Designing a minibinder for a Rieske protein

Our target is a Rieske (2Fe-2S) protein from Cellvibrionaceae.

The target sequence: MFHPLEKLHLLHEGYKRAFKVGHLHLLLIQSEGRTFLIENRCPHMDSPLGNGSVRQDIIRCPKHGIEFNLLTGKGSAPGCLAPLKIFTPAYEGNLIGIVL

The starting binder: QSLRELLDEMYRKNFRLMERLERRAEEEEDEEEFEEFDREALRETDRLFEEFDEMIKKLPPEDRPIAYLFLRIMAEIMARFLYAMRERLRRRQ

Predicted complex (target, then binder):
């Protein structure tokens, strides 16, 4: 089932916004011409990532500065926890969203 | 209407709206007019992109994927424009 998140004409460069779909906490990011959809929860301490800085394909957790690769979910900290969960965006009409 | 004609129409309508919004943005003088401008801009772009979606649905099914790809390109252009306009108006406040 397609769950819309945002209108395509609002996905400007540098876009970052949190959404909740059922039990999922999502973060939609547009950075350097690429769109990422990730779980809005740092695997380290379950803190939100919405205030994290994004650079290229890296997001930095605001709580402890741990960085995660937006393509793979792999974290930078030694003794890393589970990777950041990454979702594939879906598109319908003029909308971007997620199929669950 | 052919795929080429539809893509050209989407392009023209998108840029025509952007020109109209830019001219109106040059006339904004205060915070209340900025909020009204922003709401109207969102309404107009929402209406335009809903129109594009409806136009694409009238194409033969085999042409729709390319048309939706073009719609995403038009949307990216509009998104950059709207963001730039909002930032420019915010700094004037």
């Amino acid at each position: 089932m397609f769950h819309p998140l945002e209108k395509l004409h609002l996905l400007h460069e540098g876009y970052k916004r949190a959404f909740k779909v059922g039990h999922l906490h999502l973060l939609l990011i547009q950075s350097e011409g690429r769109t990422f959809l990730i779980e809005n929860r740092c695997p380290h301490m379950d803190s939100p990532l919405g205030n994290g800085s994004v650079r290229q394909d890296i997001i930095r957790c605001p709580k402890h500065g741990i960085e995660f690769n937006l393509l793979t979910g792999k974290g930078s900290a030694p003794g890393c926890l589970a990777p950041l969960k990454i979702f594939t965006p879906a598109y319908e009409g003029n909308l971007i969203g997620i199929v669950l | 209407q052919s795929l080429r004609e539809l893509l050209d129409e989407m392009y023209r309508k998108n840029f025509r709206l952007m020109e109209r919004l830019e001219r109106r943005a040059e006339e904004e003088e205060d915070e209340e007019e900025f909020e009204e401008f922003d709401r109207e801009a969102l309404r107009e772009t929402d209406r335009l992109f809903e129109e594009f979606d409806e136009m694409i649905k009238k194409l033969p099914p085999e042409d729709r994927p390319i048309a939706y790809l073009f719609l995403r390109i038009m949307a990216e252009i509009m998104a950059r424009f709207l963001y730039a306009m909002r930032e420019r108006l915010r700094r004037r406040q």

All the structures and binding outcomes here are computational estimates, and none has been measured.

We begin with Thr45→Leu, Phe49→Leu and Arg86→Val, and the predicted interaction with the target suffers badly. In the starting binder, Thr45 hydrogen-bonds to the target's His9, Phe49 rests against His9 and Asn94, and Arg86 grazes Leu10. The variant has no reliable pose, so we have no new contacts to read. Losing a hydroxyl and an aromatic ring beside His9 could be the trouble. The starting binder remains our working design.

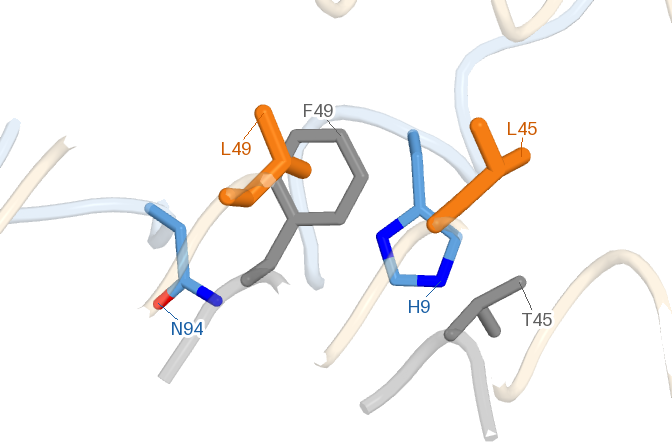
Phe49→Leu and Thr45→Leu near the target's His9 and Asn94, with old side chains in gray, new ones in orange and target residues in blue. In every panel, a dashed line is a polar contact in that particular model; a bond that most other predictions lack is treated as absent in the text.

With Ala75→Tyr and Leu82→Phe, modelled binding stays about level. On the binder's third helix, Tyr75 keeps alanine's contacts with the target's Leu8 and His9 and adds hydrogen bonds to Gln30 and the Leu11 backbone, while Phe82 makes no lasting contact. But the binder shifts, and its salt bridge to the target's Lys7 passes from Asp46 to Glu50. The gains and losses seem to cancel, so we keep neither mutation.

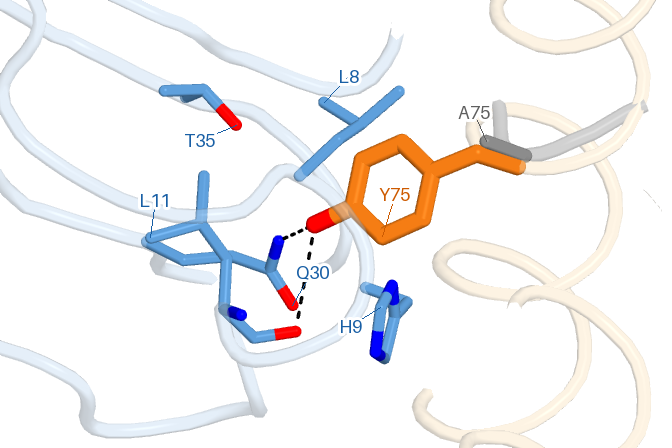
Ala75→Tyr with the target's Leu8, His9, Leu11 and Gln30, the old binder laid onto the new pose.

For Arg43→Glu, Arg72→Lys and Tyr83→His, the computed affinity points up. Binder position 43 has no steady contact before or after. Lys72 still lies against the target's Tyr91 but gives up Leu8, and His83 meets the target's His12 as the tyrosine did. The binder's Thr45 also loses its hydrogen bond. These contacts don't explain the gain, and all three mutations enter the working design together.

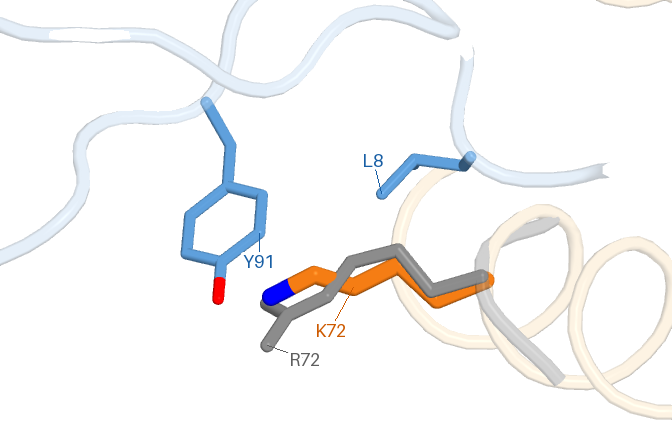
Arg72→Lys beside the target's Leu8 and Tyr91.

Next comes Ala79→Tyr with His83→Thr, and all told, this variant is predicted to bind more weakly. The binder's Ala79 nestles against four consecutive target residues, His9 through His12. Tyrosine reaches only His12, Thr83 lets go of that histidine, and in the shifted pose the binder's Phe49 and Leu71 leave the target's Asn94. The ring may be too large for this snug spot, though the shortened side chain at 83 could also contribute.

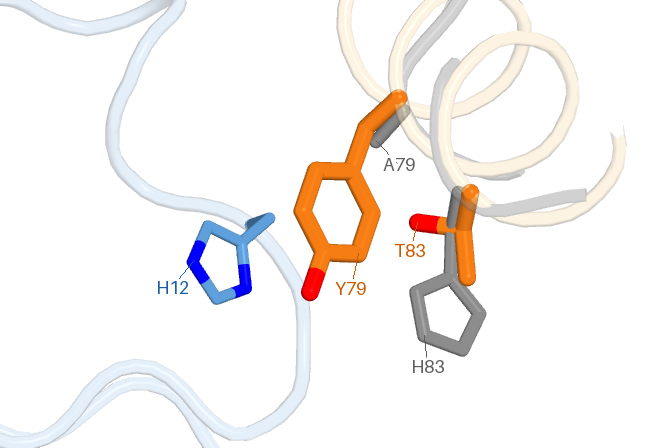
Ala79→Tyr and His83→Thr near the target's His12, the old binder laid onto the new pose.

The Lys72→Arg and Met85→Leu variant brings no real gain or loss in the model. Either basic side chain at binder position 72 lays its long stem against the target's Tyr91, and neither residue at 85 engages the target. This suggests that lysine was not the main source of the earlier gain. The working design stays as it is.

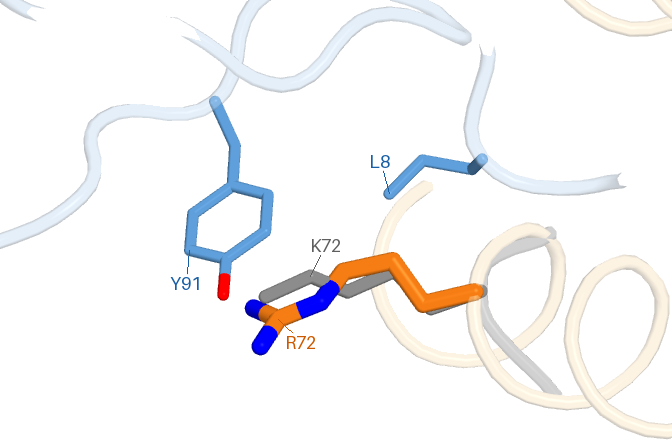
Lys72→Arg beside the target's Leu8 and Tyr91.

Under Ala75→Gly and Ala79→Ile, predicted affinity holds roughly steady. Gly75 only brushes the target's His9, and Ile79 retains just His12 of alanine's four partners. The binder moves, bringing its Leu71 onto the target's His9 and its Lys72 onto Leu11. So a larger residue at 79 can be tolerated, perhaps because the binder finds compensating contacts. We stay with both alanines.

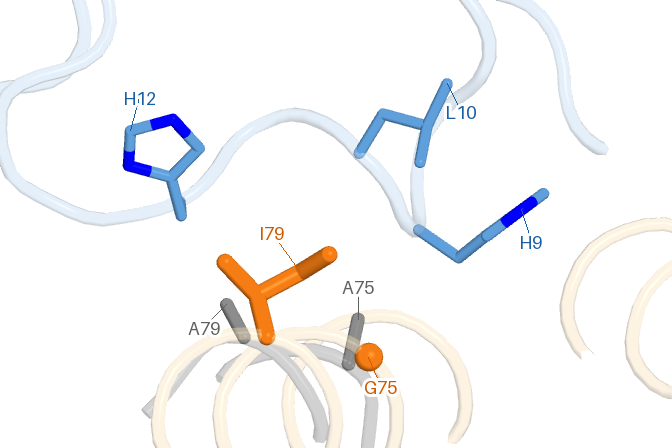
Ala79→Ile and Ala75→Gly with the target's His9, Leu10 and His12, the old binder laid onto the new pose.

Now take Tyr68→Gln on its own. The modelled interaction suffers. The binder's tyrosine lies against Gly93 in a target loop, and glutamine keeps that contact and even adds a hydrogen bond to the glycine's backbone. Glycine leaves the backbone exposed, and a broad, flat ring probably covers it better than a flexible amide. A new hydrogen bond must also pay for the water it displaces. Tyr68 stays.

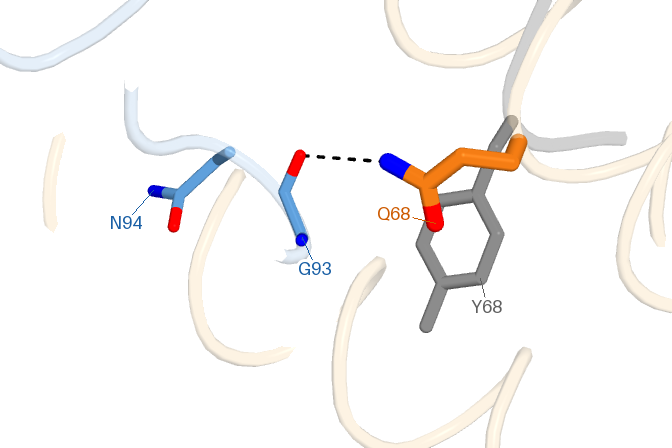
Tyr68→Gln beside the target's Gly93 and Asn94.

Given Phe49→Tyr, Ala75→His and Leu82→Tyr, computed binding drops. Tyr49 keeps the target's His9 but loses Asn94, His75 keeps Leu8 but loses His9, and Tyr82 finds no steady partner. As the pose shifts, the binder's Asp46 gives up its salt bridge to the target's Lys7 and redirects its hydrogen bond from His9 to His12. The added bulk may be pushing the binder out of register.

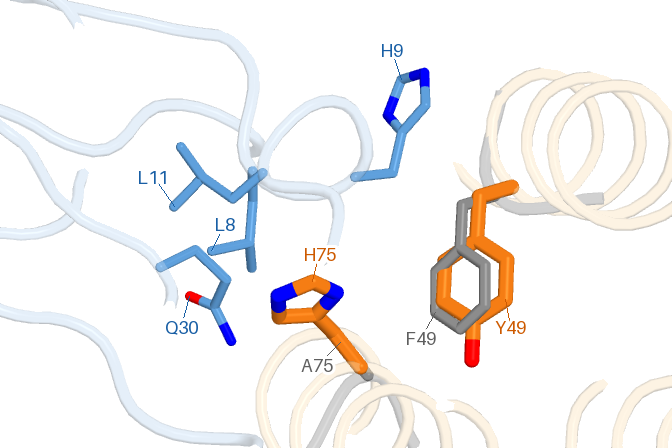
Ala75→His and Phe49→Tyr with the target's Leu8, His9, Leu11 and Gln30, the old binder laid onto the new pose.

For Phe49→Tyr, Met78→Trp and Ala79→Leu, predicted affinity points down. Tyr49 again loses the target's Asn94, Trp78 fails to keep methionine's contact with His9, and Leu79 holds three of alanine's four partners, missing Leu10. The binder's His83 also comes away from the target's His12. Although every new side chain is larger, each touches fewer target residues, which suggests a poorer fit. We keep none of them.

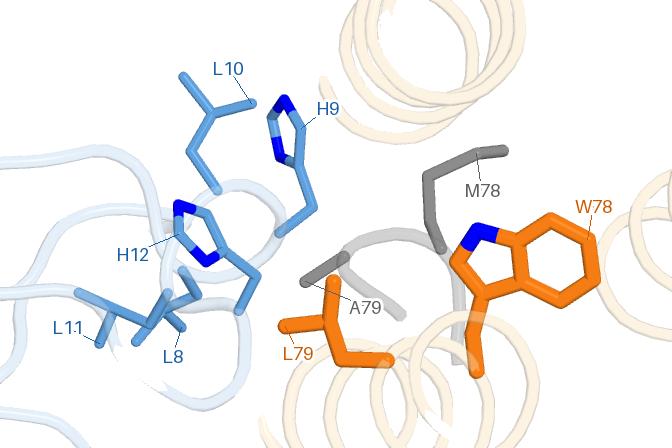
Ala79→Leu and Met78→Trp along the target's Leu8 through His12.

All told, the Arg80→Glu variant is expected to bind more strongly. The arginine, on the binder's third helix, has no steady contact. Glutamate settles against the target's His12 and hydrogen-bonds to the backbone of Glu13. A carboxylate can accept a bond from a backbone NH, which arginine's side chain cannot do, and that plausibly explains the gain. Here the credit belongs to one mutation, and Glu80 joins the working design.

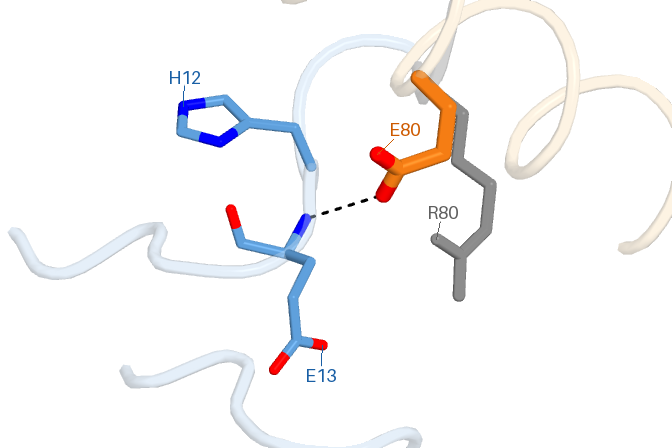
Arg80→Glu beside the target's His12 and Glu13.

The Phe49→Tyr, Tyr68→Leu and Leu71→Phe variant is one to drop, with much weaker predicted binding. This time Tyr49 keeps both of its target partners, His9 and Asn94, and Phe71 adds Gly93 to leucine's contact with Asn94. Leu68, however, loses Gly93. Given the glutamine result, the missing ring at 68 is a likely contributor, and a ring at 71 does not appear to replace it.

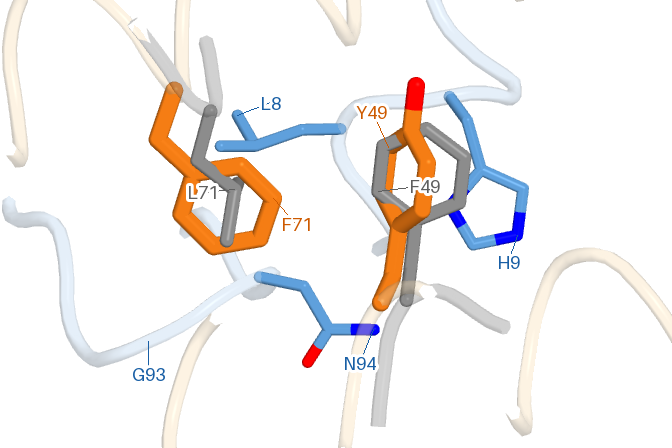
Leu71→Phe and Phe49→Tyr with the target's Leu8, His9, Gly93 and Asn94.

Under Leu42→Ala and Met78→Gly, computed affinity goes down sharply. The binder's Leu42 only skims the target's Leu10, and alanine loses even that. Met78 sits against the target's His9, which glycine hardly reaches. Both mutations remove hydrophobic bulk, and glycine tends to loosen a helix, so the cost may lie in the binder's own structure as well as at the interface.

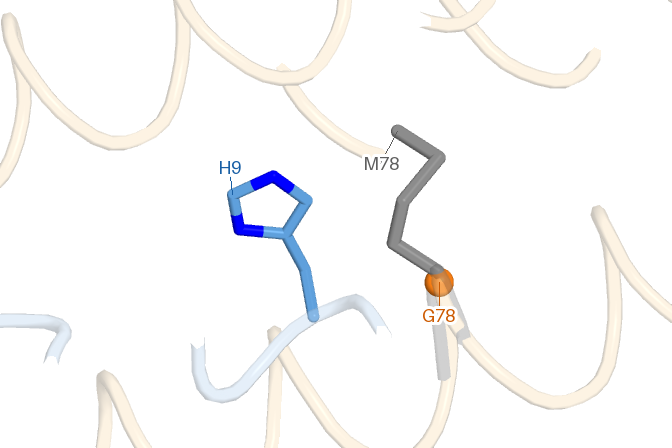
Met78→Gly beside the target's His9.

With Asp53→Gln and Tyr68→His, the predicted interaction suffers heavily. Both original binder residues touch the target's Gly93. Gln53 trades that contact for a hydrogen bond to Asn94, and His68 makes no lasting contact, so neither now covers the glycine. Once more, a new hydrogen bond fails to rescue a variant lacking Tyr68, and we leave the working design alone.

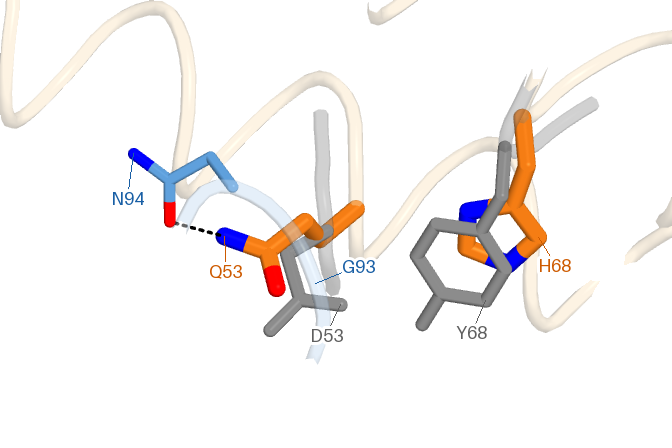
Asp53→Gln and Tyr68→His near the target's Gly93 and Asn94.

Given Asp46→Glu and Lys72→Leu, modelled binding drops steeply. On the binder's second helix, Asp46 serves two target residues, forming a salt bridge with Lys7 and a hydrogen bond with His9. The longer glutamate keeps the bridge but loses that bond, although the binder's Thr45 picks one up. Leu72 moves from the target's Tyr91 to Leu8. Either aspartate's exact reach or the long basic residue at 72 could be what is missed.

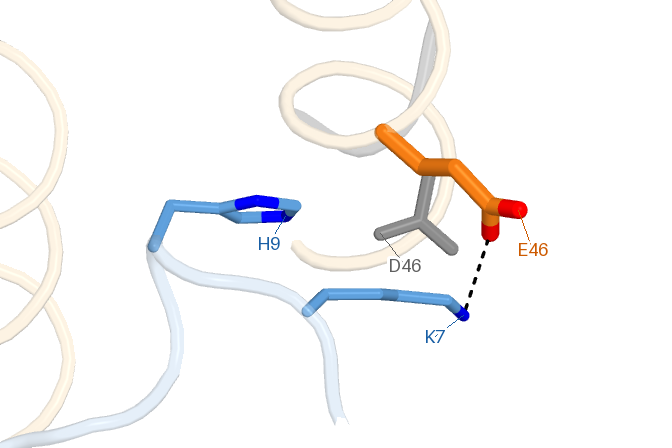
Asp46→Glu beside the target's Lys7 and His9.

For Thr45→His and Glu80→Arg, predicted affinity points far down. The binder's Thr45 lightly touches the target's His9, and Glu80 holds His12 and the Glu13 backbone, but the variant has no dependable pose to compare. Restoring arginine undoes an earlier gain. Yet earlier designs docked with Arg80, so I also suspect crowding by histidine at 45.

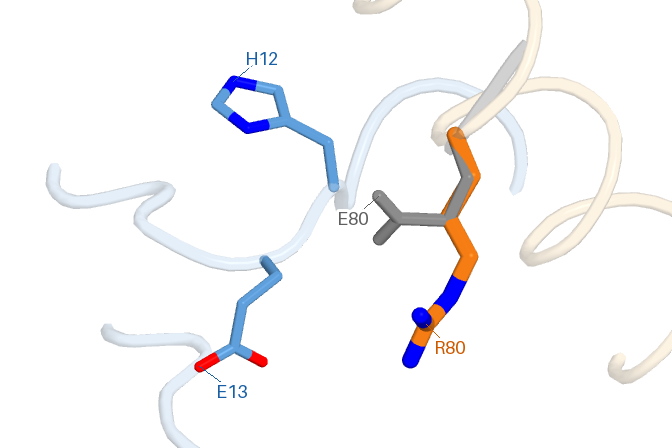
Glu80→Arg near the target's His12 and Glu13, the variant laid onto the earlier design's pose.

All told, the variant with Thr45→Ala and Glu76→Ala is predicted to bind more strongly. Ala45 grazes the target's His9 just as threonine did, and binder position 76 has no steady contact either way. The binder's Glu80 now lies near the like charge of the target's Glu13, so the contacts offer no clear explanation. Alanine favors helices and may steady the binding face. Both mutations go into the working design.

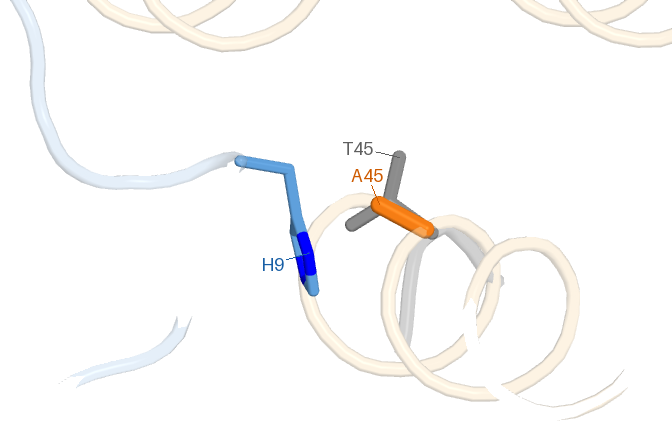
Thr45→Ala beside the target's His9.

The Asp53→Leu and Leu71→Tyr variant binds worse in the model, so we set it aside. Leu53 covers the target's Gly93 and Asn94, where aspartate only brushed Gly93, and Tyr71 keeps leucine's contact with Asn94. New hydrogen bonds reach this loop too, but the binder's Phe49 loses Asn94, and its Lys72 swaps the target's Tyr91 for Leu8. Extra bulk here may displace contacts that are worth more.

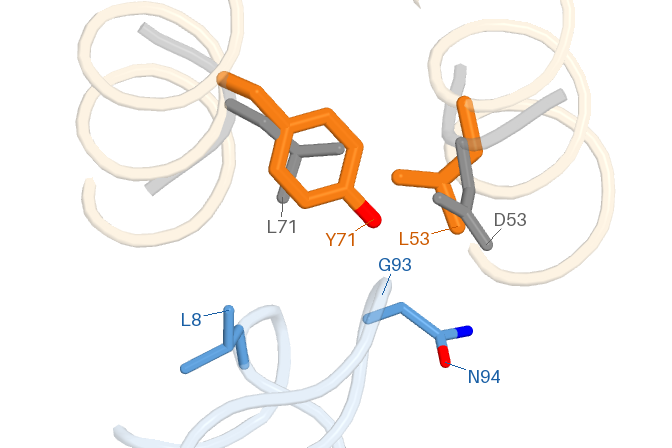
Leu71→Tyr and Asp53→Leu with the target's Leu8, Gly93 and Asn94.

Under Asp53→Ser, predicted affinity holds about steady. Serine rests against the target's Gly93, a little more fully than aspartate does. The negative charge at this binder position therefore seems dispensable, but removing it brings no clear benefit, and we keep Asp53.

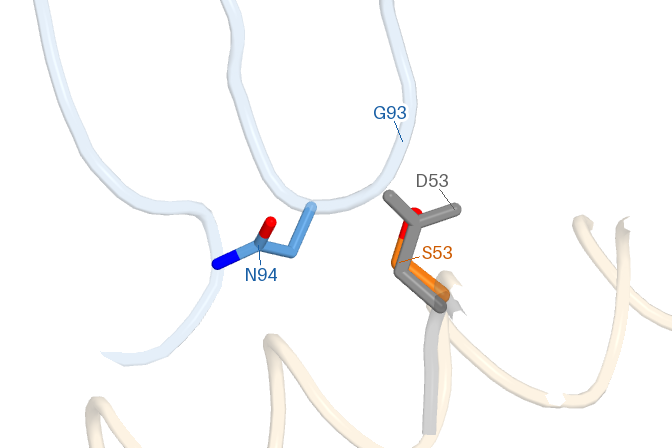
Asp53→Ser beside the target's Gly93 and Asn94.

The best design overall carries Arg43→Glu, Thr45→Ala, Arg72→Lys, Glu76→Ala, Arg80→Glu and Tyr83→His. It is predicted to bind far better than the starting binder, with a confidently modelled interface.

Its sequence: QSLRELLDEMYRKNFRLMERLERRAEEEEDEEEFEEFDREALEEADRLFEEFDEMIKKLPPEDRPIAYLFLKIMAAIMAEFLHAMRERLRRRQ

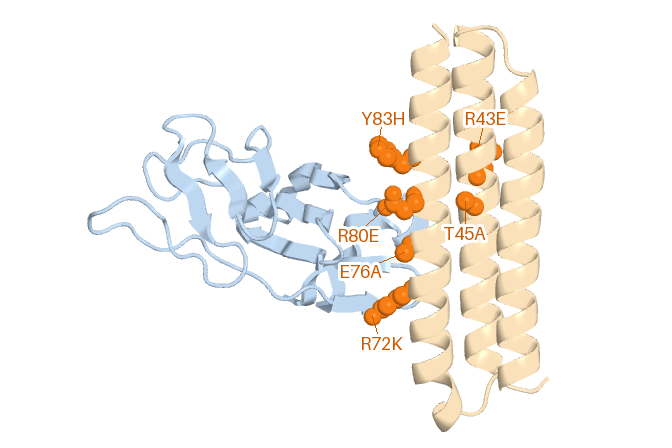
The whole final complex, with the target in pale blue, the binder in pale orange and the side chains that differ from the start as orange spheres.

So what does this target want? The predictions favor two helices fitted against its Lys7 to Glu13 stretch and its Tyr91 to Asn94 region. Around the target's His9, they favor binder Asp46, which also pairs with Lys7, and hydrophobic Phe49 and Met78. Alanines at binder positions 75 and 79 allow a close approach, with Ala79 forming a backbone hydrogen bond to His9 in the final model, though some larger replacements are tolerated. At the target's His12 and Glu13, the predictions favor a hydrogen-bond acceptor, binder Glu80, despite the nearby negative charge, with the ring of His83 alongside. In the other region, they favor binder Tyr68 over the target's Gly93, Leu71 against Asn94, and lysine or arginine at 72 against Tyr91.

The predictions argue against replacing the binder's Tyr68 and, less firmly because those mutations come in groups, against enlarging position 45, stripping Leu42 and Met78, or putting tyrosine at 49 or larger rings at 71 and 78. Above all, they favor preserving the close fit over adding bulk or hydrogen bonds that disturb it.